The nanobody covered a patch of helix and loop on a type II secretion system protein containing a GspE N-terminal domain, from unclassified Candidatus Melainabacteria. The target sequence may be just one domain of that protein. Every structure and outcome here was computed, and no binding was measured.

Target: MTTKKYLLGEILISLGVLTEVQLNLALKKQEEMDAQGKEHKPIGQILLEHGFISPNDLIEAIKIQTKQKEPI

Starting nanobody: QVQLQESGGGLVQPGGSLRLSCAASGSVSSIGKMGWYRQAPGKQREQVATIILIGFTDYADSVKGRFTISRDNAKNTVYLQMNSLKPEDTAVYYCNARYKDGALRIINSWGQGTQVTVSS

Structure prediction before any mutation:
């Protein structure tokens, strides 16, 4: 926990706005798109497009993700 | 489905301390976000502190350095340690829990509130 950096999807689950099932579906879609040579989509965009999260949910999660990168 | 029970409020002198607790009960696998909000007479409810399942916290500027939020995930219980209390902290304090239910709906459950009064 203290040394682990959480990924955006893990943060969204921890915020109570996403389930692991929903995240795995979005990750599978991302993998399929990448394997087909399509433009890489960030996982947050796929989650929004599928209606799994709201824009406000994504903003909240990104703020937390940014805090993990703050200097010592 | 999730019910919240606050405790620990009361009357305290300025500079004093109180510890609030909020126990969540009900049929849910996990509660992602828990927190404390407060409402003084004639004011809108405002966020005081929140904590998410993985331990990240967020505080209102007015309480930073004086209040500490923590949670016990095994007990679905959130705590608010309030130090260096000021008259402006006087309010009803409400516990909040955010989670997805079995129908994948985002639910915000609220407690009934506990009164905190800081007066000389």
């Amino acid at each position: 926990m203290t040394t682990k950096k959480y990924l955006l999807g893990e943060i969204l689950i921890s915020l109570g706005v996403l389930t692991e099932v929903q995240l795995n579906l979005a990750l599978k879609k991302q993998e399929e798109m990448d394997a087909q040579g399509k433009e890489h989509k960030p996982i947050g965009q796929i989650l929004l497009e599928h209606g799994f999260i709201s824009p406000n949910d994504l903003i909240e999660a990104i703020k937390i993700q940014t805090k993990q990168k703050e200097p010592i | 489905q999730v019910q919240l029970q606050e405790s620990g409020g009361g009357l305290v002198q300025p500079g004093g301390s109180l510890r609030l607790s909020c126990a969540a009960s009900g049929s849910v696998s996990s509660i992602g976000k828990m927190g404390w909000y407060r409402q003084a007479p004639g004011k809108q409810r405002e966020q005081v502190a929140t904590i998410i399942l993985i331990g990240f916290t967020d505080y209102a500027d007015s309480v930073k350095g004086r209040f500490t939020i923590s949670r016990d995930n095994a007990k679905n219980t959130v705590y608010l340690q309030m130090n260096s209390l000021k008259p402006e902290d006087t309010a009803v304090y409400y516990c909040n829990a955010r989670y997805k239910d079995g129908a994948l709906r985002i639910i915000n459950s609220w407690g009934q509130g506990t009164q905190v009064t800081v007066s000389s």

Numbering is sequential along each chain, with no antibody scheme applied. The patch centred on a helix end at target Ser14 and Leu15 and the loop from Gly16 to Thr19, flanked by Tyr6, Gln22 and a helical stretch bearing Glu60 and Ile64. The starting design served as the first lead.

## Trial 1: positions 32, 53 and 100

Changing the nanobody's glycine 32 to serine, leucine 53 to phenylalanine and lysine 100 to asparagine had a negative predicted effect. No reliable pose emerged. Lys100 had lain along target Val17 to Thr19, hydrogen bonding to Gln22 and the backbones of Val17 and Phe52. Asparagine may have been too short for that, though the other changes could also have contributed.

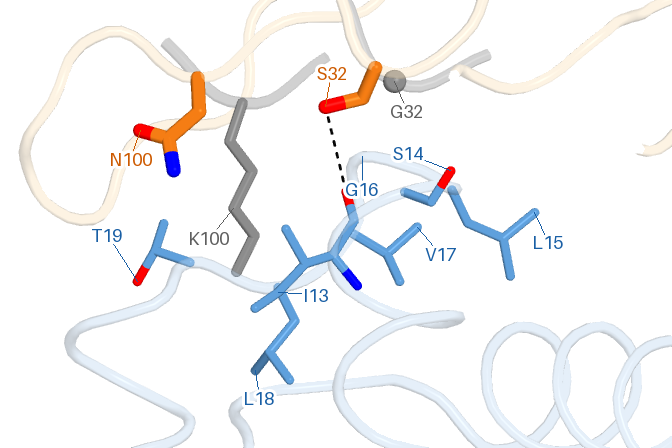
Lysine 100 to asparagine and glycine 32 to serine beside target Ile13 to Thr19, with old side chains gray, new ones orange and target residues blue. These views use one predicted model apiece and draw its polar contacts as dashes; a bond that most other predictions lack is treated as absent in the text.

## Trial 2: positions 53, 54 and 99

With leucine 53 to isoleucine, isoleucine 54 to leucine and tyrosine 99 to serine, the nanobody was predicted to bind worse. Its placement became uncertain. The backbones of Leu53 and Ile54 in CDR2 had hydrogen bonded to target Ser14, while Tyr99 only grazed Gly16. Altered side-chain branching may have disturbed the loop's fit.

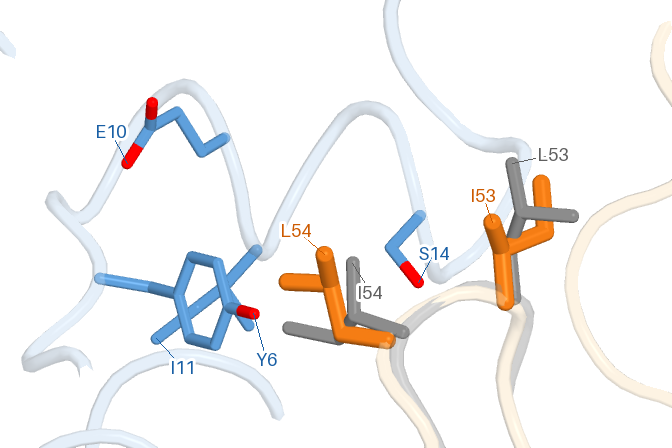
Isoleucine 54 to leucine and leucine 53 to isoleucine near target Tyr6, Glu10, Ile11 and Ser14.

## Trial 3: positions 32, 53 and 106

Glycine 32 to alanine, leucine 53 to asparagine and isoleucine 106 to asparagine gave a negative predicted effect. There was no dependable complex to inspect. Gly32 had skimmed target Ile13 to Gly16, where even a methyl group might crowd, and Ile106 had rested against target Val17.

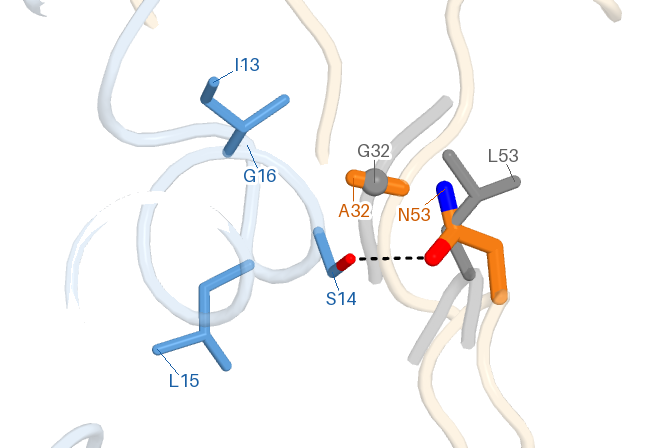
Glycine 32 to alanine and leucine 53 to asparagine beside target Ile13 to Gly16.

## Trial 4: positions 33, 52 and 53

A variant with lysine 33 to proline, isoleucine 52 to proline and leucine 53 to asparagine was predicted to bind worse. It found no convincing pose. Lys33 had formed a salt bridge with target Glu60, and Ile52 had leaned on Ser14 and Leu15. Proline could not supply that charge and may have distorted both loops.

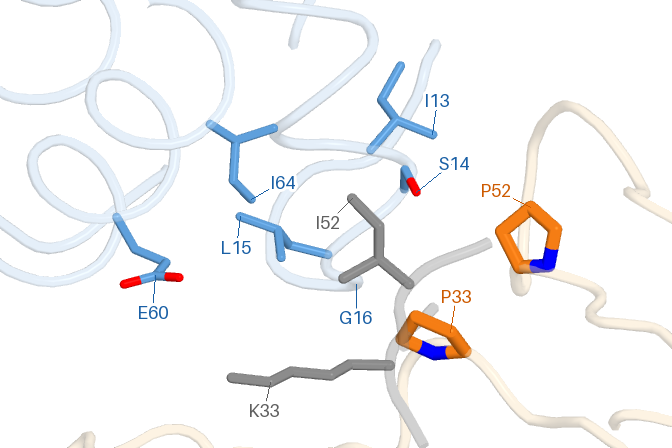
Lysine 33 to proline and isoleucine 52 to proline near target Ser14, Leu15, Glu60 and Ile64.

## Trial 5: positions 53, 56 and 106

Leucine 53 to lysine, phenylalanine 56 to tyrosine and isoleucine 106 to threonine had a large positive predicted effect. All three were carried forward as the current lead.

Lys53 preserved the hydrogen bonds to target Ser14, which needed only its backbone. Tyr56 stayed on target Ile64 but traded Tyr6 and Gln68 for packing and a hydrogen bond with Lys67. Thr106 touched target Val17 more lightly than isoleucine had. Elsewhere, nanobody Lys33 gained a backbone hydrogen bond with target Leu15, and Lys100 lost its bonds to target Gln22 and Phe52. This trial alone could not show which change mattered.

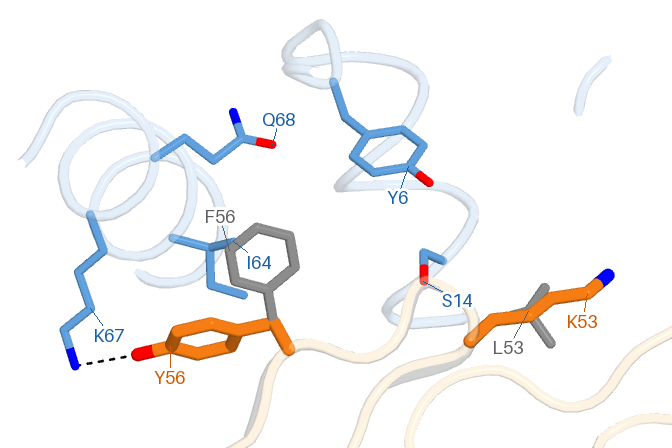
Phenylalanine 56 to tyrosine and leucine 53 to lysine near target Tyr6, Ser14, Ile64, Lys67 and Gln68.

## Trial 6: positions 30, 57 and 102

Serine 30 to threonine, threonine 57 to isoleucine and glycine 102 to serine left predicted binding about the same. None of these positions kept steady contact with the target, before or after. Nanobody Lys33 lost its backbone bond to target Leu15 at no evident cost, and the lead was retained.

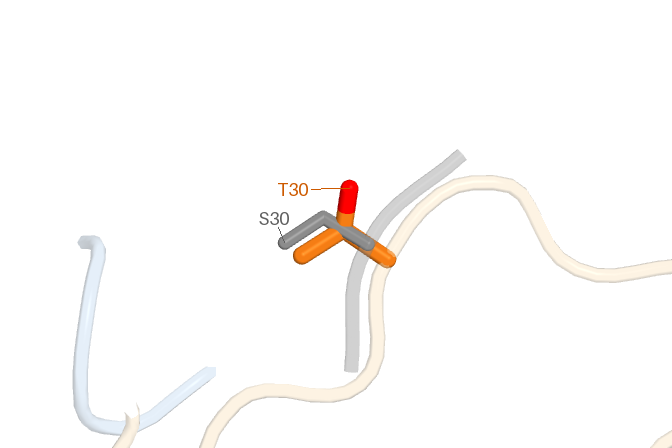
Serine 30 to threonine, with no target residue close enough to draw.

## Trial 7: positions 32, 56 and 99

After glycine 32 to tyrosine, tyrosine 56 to asparagine and tyrosine 99 to arginine, the nanobody was predicted to bind far worse. No trustworthy pose remained. A ring at position 32 plausibly crowded target Ser14 to Gly16, and asparagine offered less surface than Tyr56 to cover target Ile64.

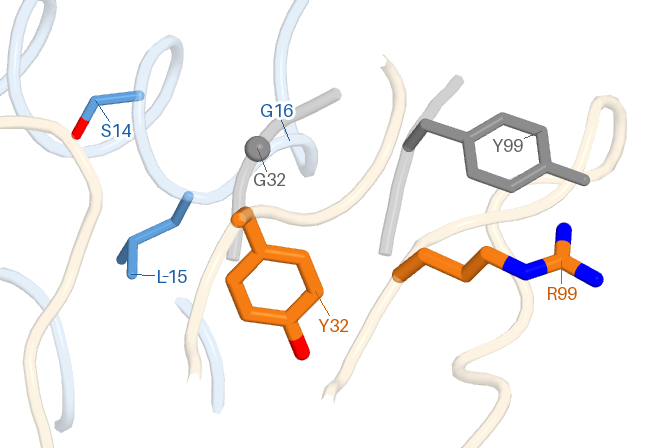
Glycine 32 to tyrosine and tyrosine 99 to arginine beside target Ser14, Leu15 and Gly16.

## Trial 8: positions 32 and 98

The predicted effect of glycine 32 to alanine with arginine 98 to leucine was strongly negative. The nanobody could not be placed reliably. Arg98 in CDR3 had paired with target Glu60, hydrogen bonded to the Leu15 backbone and lain against Val17. Leucine's side chain could make neither polar contact, but crowding by Ala32 was also a possible cause.

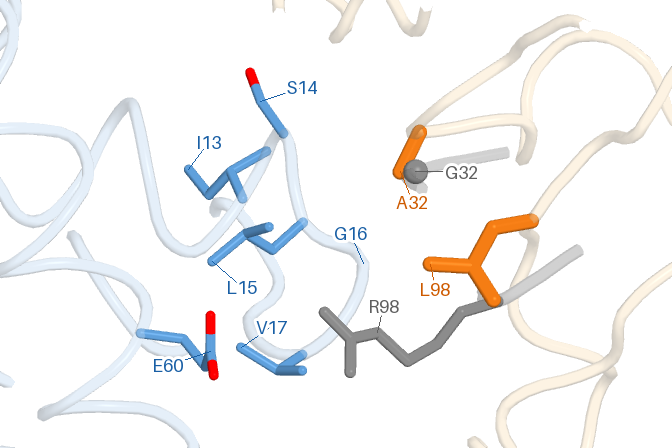
Arginine 98 to leucine and glycine 32 to alanine near target Ile13 to Val17 and Glu60.

## Trial 9: positions 56, 98 and 106

Tyrosine 56 to threonine, arginine 98 to isoleucine and threonine 106 to isoleucine were predicted to make binding much worse. The pose was left unresolved. Together they removed the ring on target Ile64, Arg98's salt bridge to Glu60 and the small polar residue beside Val17, so no single cause stood out.

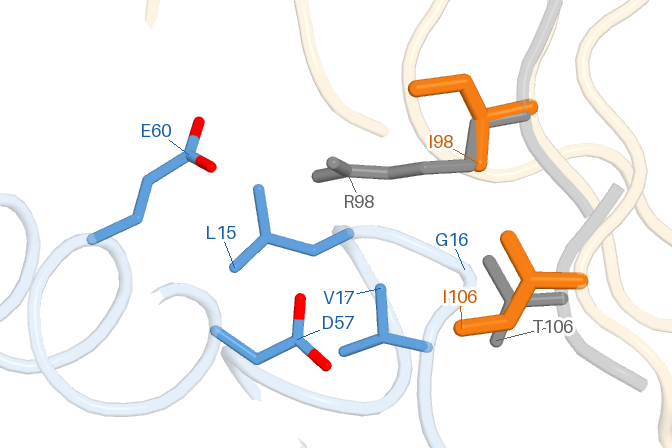
Arginine 98 to isoleucine and threonine 106 to isoleucine near target Leu15 to Val17, Asp57 and Glu60.

## Trial 10: positions 52, 100 and 106

Combining isoleucine 52 to phenylalanine, lysine 100 to arginine and threonine 106 to valine had a large negative predicted effect. No credible complex formed. Ile52 had fitted against target Ser14 and Leu15, and Lys100 along Val17 to Thr19, so bulkier replacements may not have fitted. Valine also lacked Thr106's hydroxyl.

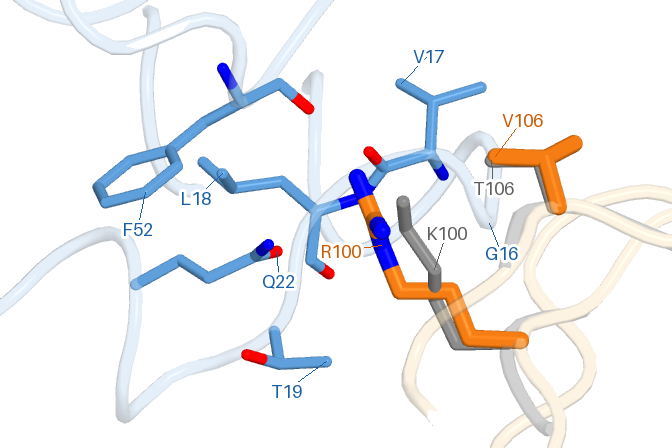
Lysine 100 to arginine and threonine 106 to valine, laid onto the earlier design's pose near target Gly16 to Thr19, Gln22 and Phe52.

## Trial 11: positions 53 and 56

Returning lysine 53 to leucine and tyrosine 56 to phenylalanine made little predicted difference. The lead stayed as it was. Leu53 kept the backbone-to-backbone bond with target Ser14, and Phe56 sat on Tyr6, Ile64 and Gln68, giving up the bond to Lys67. Nanobody Leu104 picked up target Thr19, while Lys33 lost its backbone bond to Leu15.

This variant differed from the start only by Thr106, which therefore probably carried most of the predicted gain in trial 5. Its light contact with the target did not explain why.

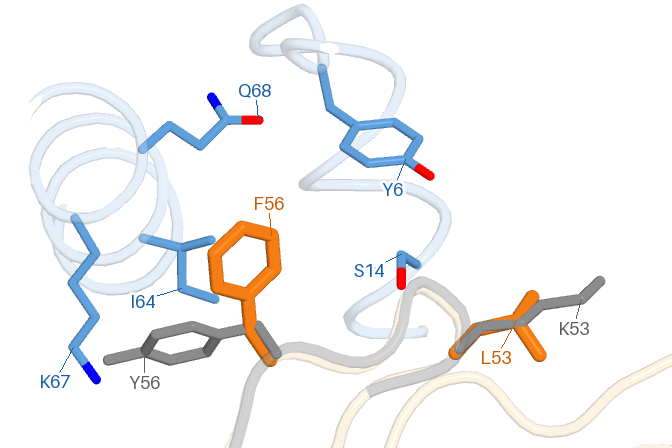
Tyrosine 56 to phenylalanine and lysine 53 to leucine near target Tyr6, Ser14, Ile64, Lys67 and Gln68.

## Trial 12: positions 33, 53 and 104

With lysine 33 to isoleucine, lysine 53 to arginine and leucine 104 to glycine, the design was predicted to bind much worse. It had no well-defined pose. Losing Lys33's salt bridge to target Glu60 was a plausible cause, although Lys53 had also touched target Ser14, and Leu104 had rested on Gln22.

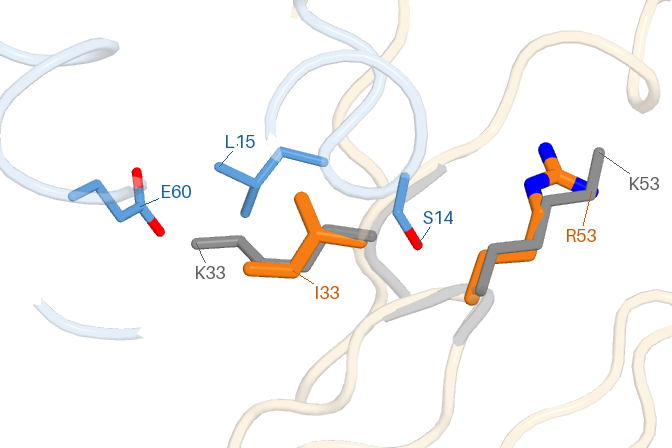
Lysine 33 to isoleucine and lysine 53 to arginine near target Ser14, Leu15 and Glu60.

## Trial 13: positions 58, 99 and 100

Aspartate 58 to lysine, tyrosine 99 to methionine and lysine 100 to serine had a strongly negative predicted effect. The binding mode became uncertain. In the current lead, Asp58 and Tyr99 made little or no contact, so suspicion fell on serine being too short to replace Lys100 along target Val17 to Thr19.

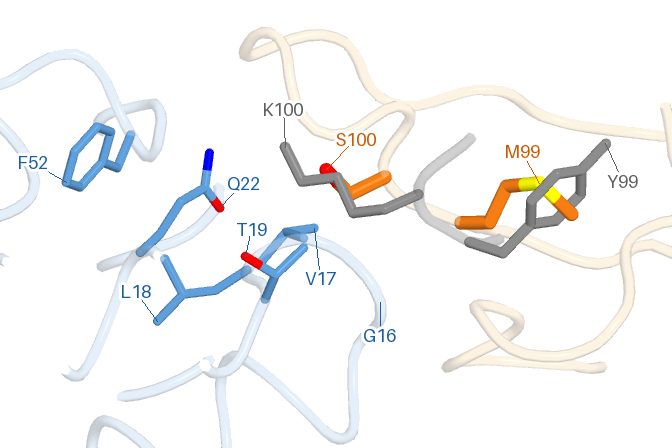
Lysine 100 to serine and tyrosine 99 to methionine near target Gly16 to Thr19, Gln22 and Phe52.

## Trial 14: positions 98 and 104

The variant with arginine 98 to valine and leucine 104 to glycine was predicted to bind better. It became the current lead.

Val98 gave up arginine's polar contacts with target Glu60 and Leu15 and settled against Gly16, whose lack of a side chain may suit a compact neighbour. Gly104 replaced leucine's packing on target Gln22 with a backbone hydrogen bond. Nanobody Lys100 regained its bond to the target's Phe52 backbone, and Tyr56 reached target Gln68. Neither change was isolated, but Arg98's salt bridge was evidently dispensable here, so its loss alone was a doubtful explanation for trials 8 and 9.

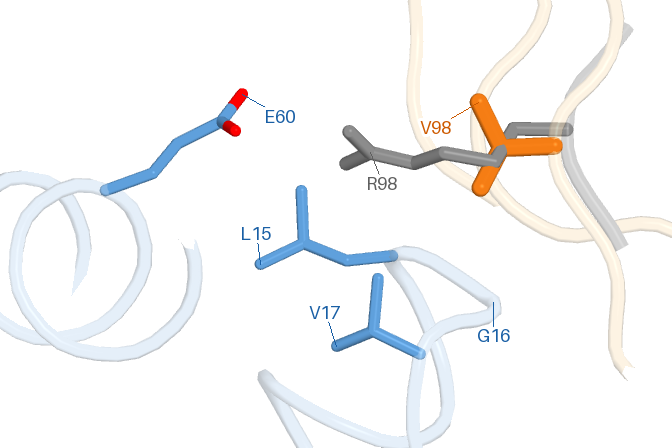
Arginine 98 to valine near target Leu15, Gly16, Val17 and Glu60.

## Trial 15: positions 54 and 99

For isoleucine 54 to valine with tyrosine 99 to leucine, the predicted effect was negative. The contacts did not account for it. Val54 kept the packing on target Tyr6 and Ser14 and the backbone bond to Ser14, Leu99 still brushed Gly16, and nanobody Ile52 gained contact with target Ile64. The smaller valine may have filled its space less well.

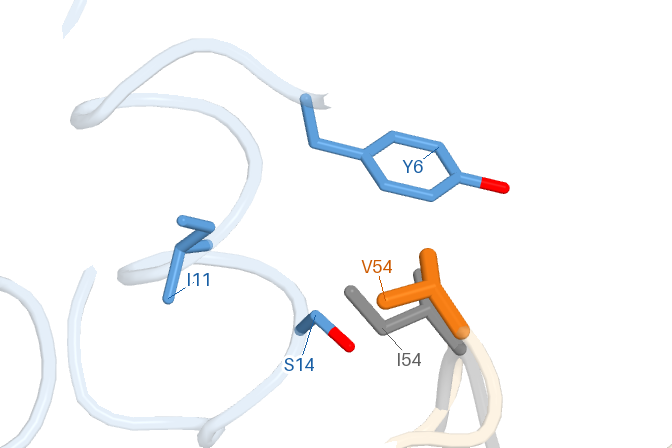
Isoleucine 54 to valine beside target Tyr6, Ile11 and Ser14.

## Trial 16: positions 30, 99 and 107

Serine 30 to threonine, tyrosine 99 to histidine and isoleucine 107 to valine had a positive predicted effect. All three entered the current lead. Thr30 now grazed target Gly16 and Thr19, His99 brushed Gly16 as tyrosine had, and position 107 still made no steady contact. Such faint contacts explained little, and an effect on loop shape was only a possibility.

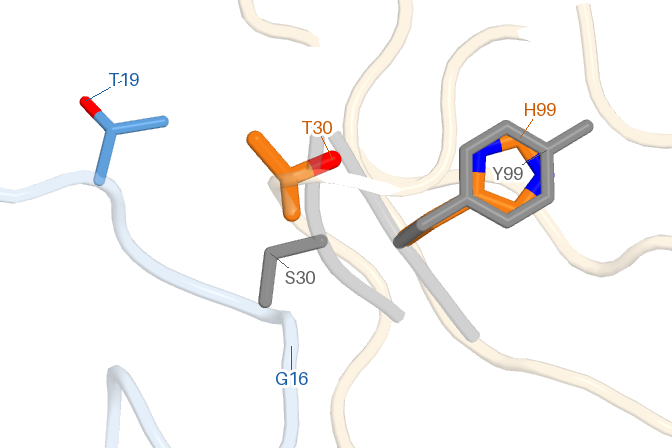
Serine 30 to threonine and tyrosine 99 to histidine near target Gly16 and Thr19.

## Trial 17: positions 102 and 105

Predicted binding was essentially unchanged by glycine 102 to serine and arginine 105 to serine. Neither CDR3 position engaged the target steadily with either residue, and the changes were not kept.

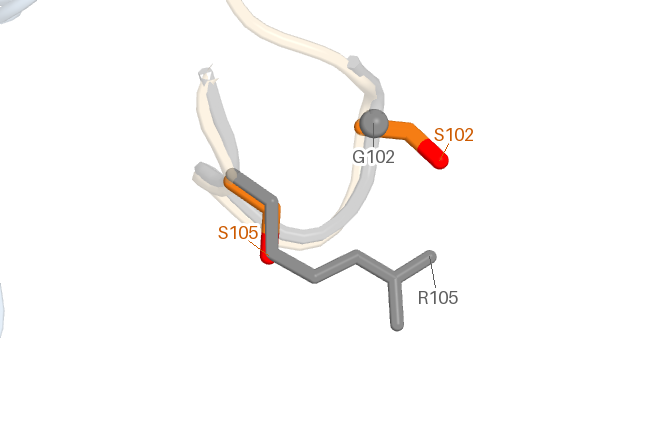
Glycine 102 to serine and arginine 105 to serine, with no target residue near enough to draw.

## Trial 18: positions 32, 54 and 106

A design carrying glycine 32 to proline, isoleucine 54 to phenylalanine and threonine 106 to aspartate was predicted to bind far worse. No reliable placement was found. Proline may have strained CDR1 beside target Ile13 to Gly16, phenylalanine may have crowded target Tyr6, and aspartate would have put a charge where Thr106 now rested on nonpolar target Val17.

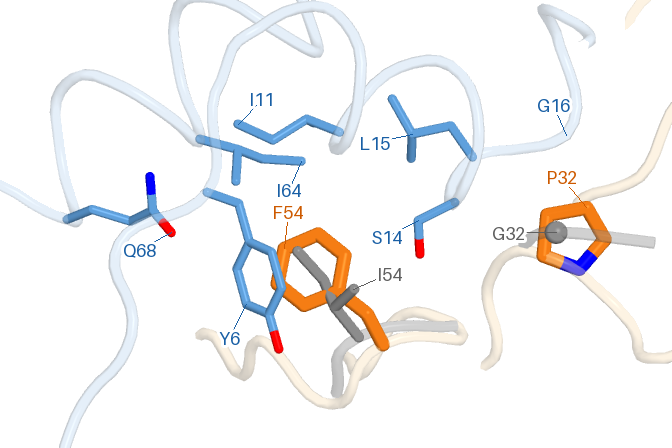
Isoleucine 54 to phenylalanine and glycine 32 to proline near target Tyr6, Ile11, Ser14 to Gly16 and Ile64.

## Trial 19: positions 54 and 104

Isoleucine 54 to proline with glycine 104 to arginine had a large negative predicted effect. The pose could no longer be trusted. Both original residues had made backbone hydrogen bonds, Ile54 to target Ser14 and Gly104 to Gln22. Proline has no amide hydrogen to donate, and arginine may have restricted the CDR3 turn.

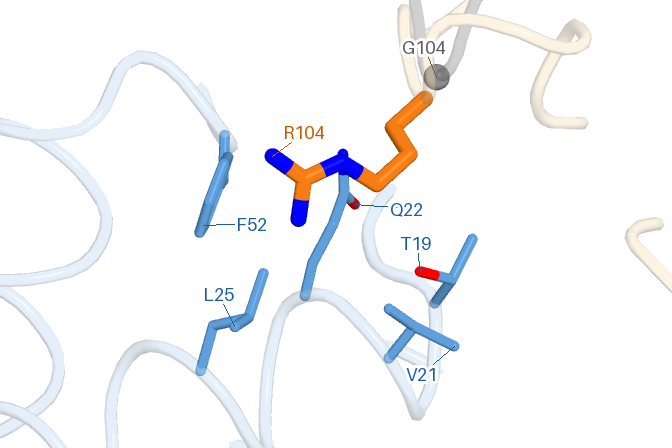
Glycine 104 to arginine, laid onto the earlier design's pose near target Thr19, Val21, Gln22, Leu25 and Phe52.

## The resulting design

The best design overall came from trial 16, with Thr30, Lys53, Tyr56, Val98, His99, Gly104, Thr106 and Val107 differing from the start. It was predicted to bind far better than the starting nanobody, with moderate confidence in the modelled interface.

Final nanobody: QVQLQESGGGLVQPGGSLRLSCAASGSVSTIGKMGWYRQAPGKQREQVATIIKIGYTDYADSVKGRFTISRDNAKNTVYLQMNSLKPEDTAVYYCNAVHKDGAGRTVNSWGQGTQVTVSS

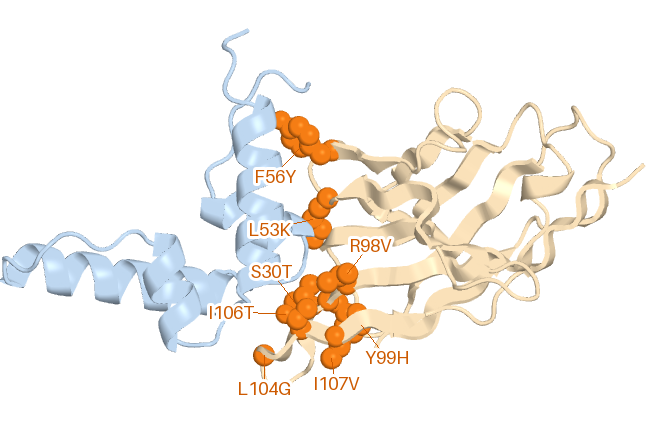
The whole final complex, with the target pale blue, the nanobody pale orange and side chains that differ from the start as orange spheres.

## What this target wants

The predictions favored a close fit to the target's backbone from Ser14 to Thr19. On the nanobody, Ile52 and Ile54 supplied aliphatic packing around target Ser14, Leu15 and Tyr6, while the backbone at 53 and 54 hydrogen bonded to Ser14. Leucine or lysine served at 53, and either phenylalanine or tyrosine at 56 covered target Ile64. Long, charged side chains held the flanks, with nanobody Lys33 pairing with target Glu60 and Lys100 reaching the backbones of target Val17 and Phe52.

Elsewhere in CDR3, the predictions favored small residues: threonine at 106 beside target Val17, and valine at 98 together with glycine at 104, against target Gly16 and Gln22. Nanobody positions 57, 102 and 105 appeared tolerant.

They disfavored variants that replaced nanobody Gly32, Lys33, Ile52, Ile54 or Lys100, removed the ring at 56, or put proline in the contacting loops. Each of those changes came with others, so these cautions remained inferences.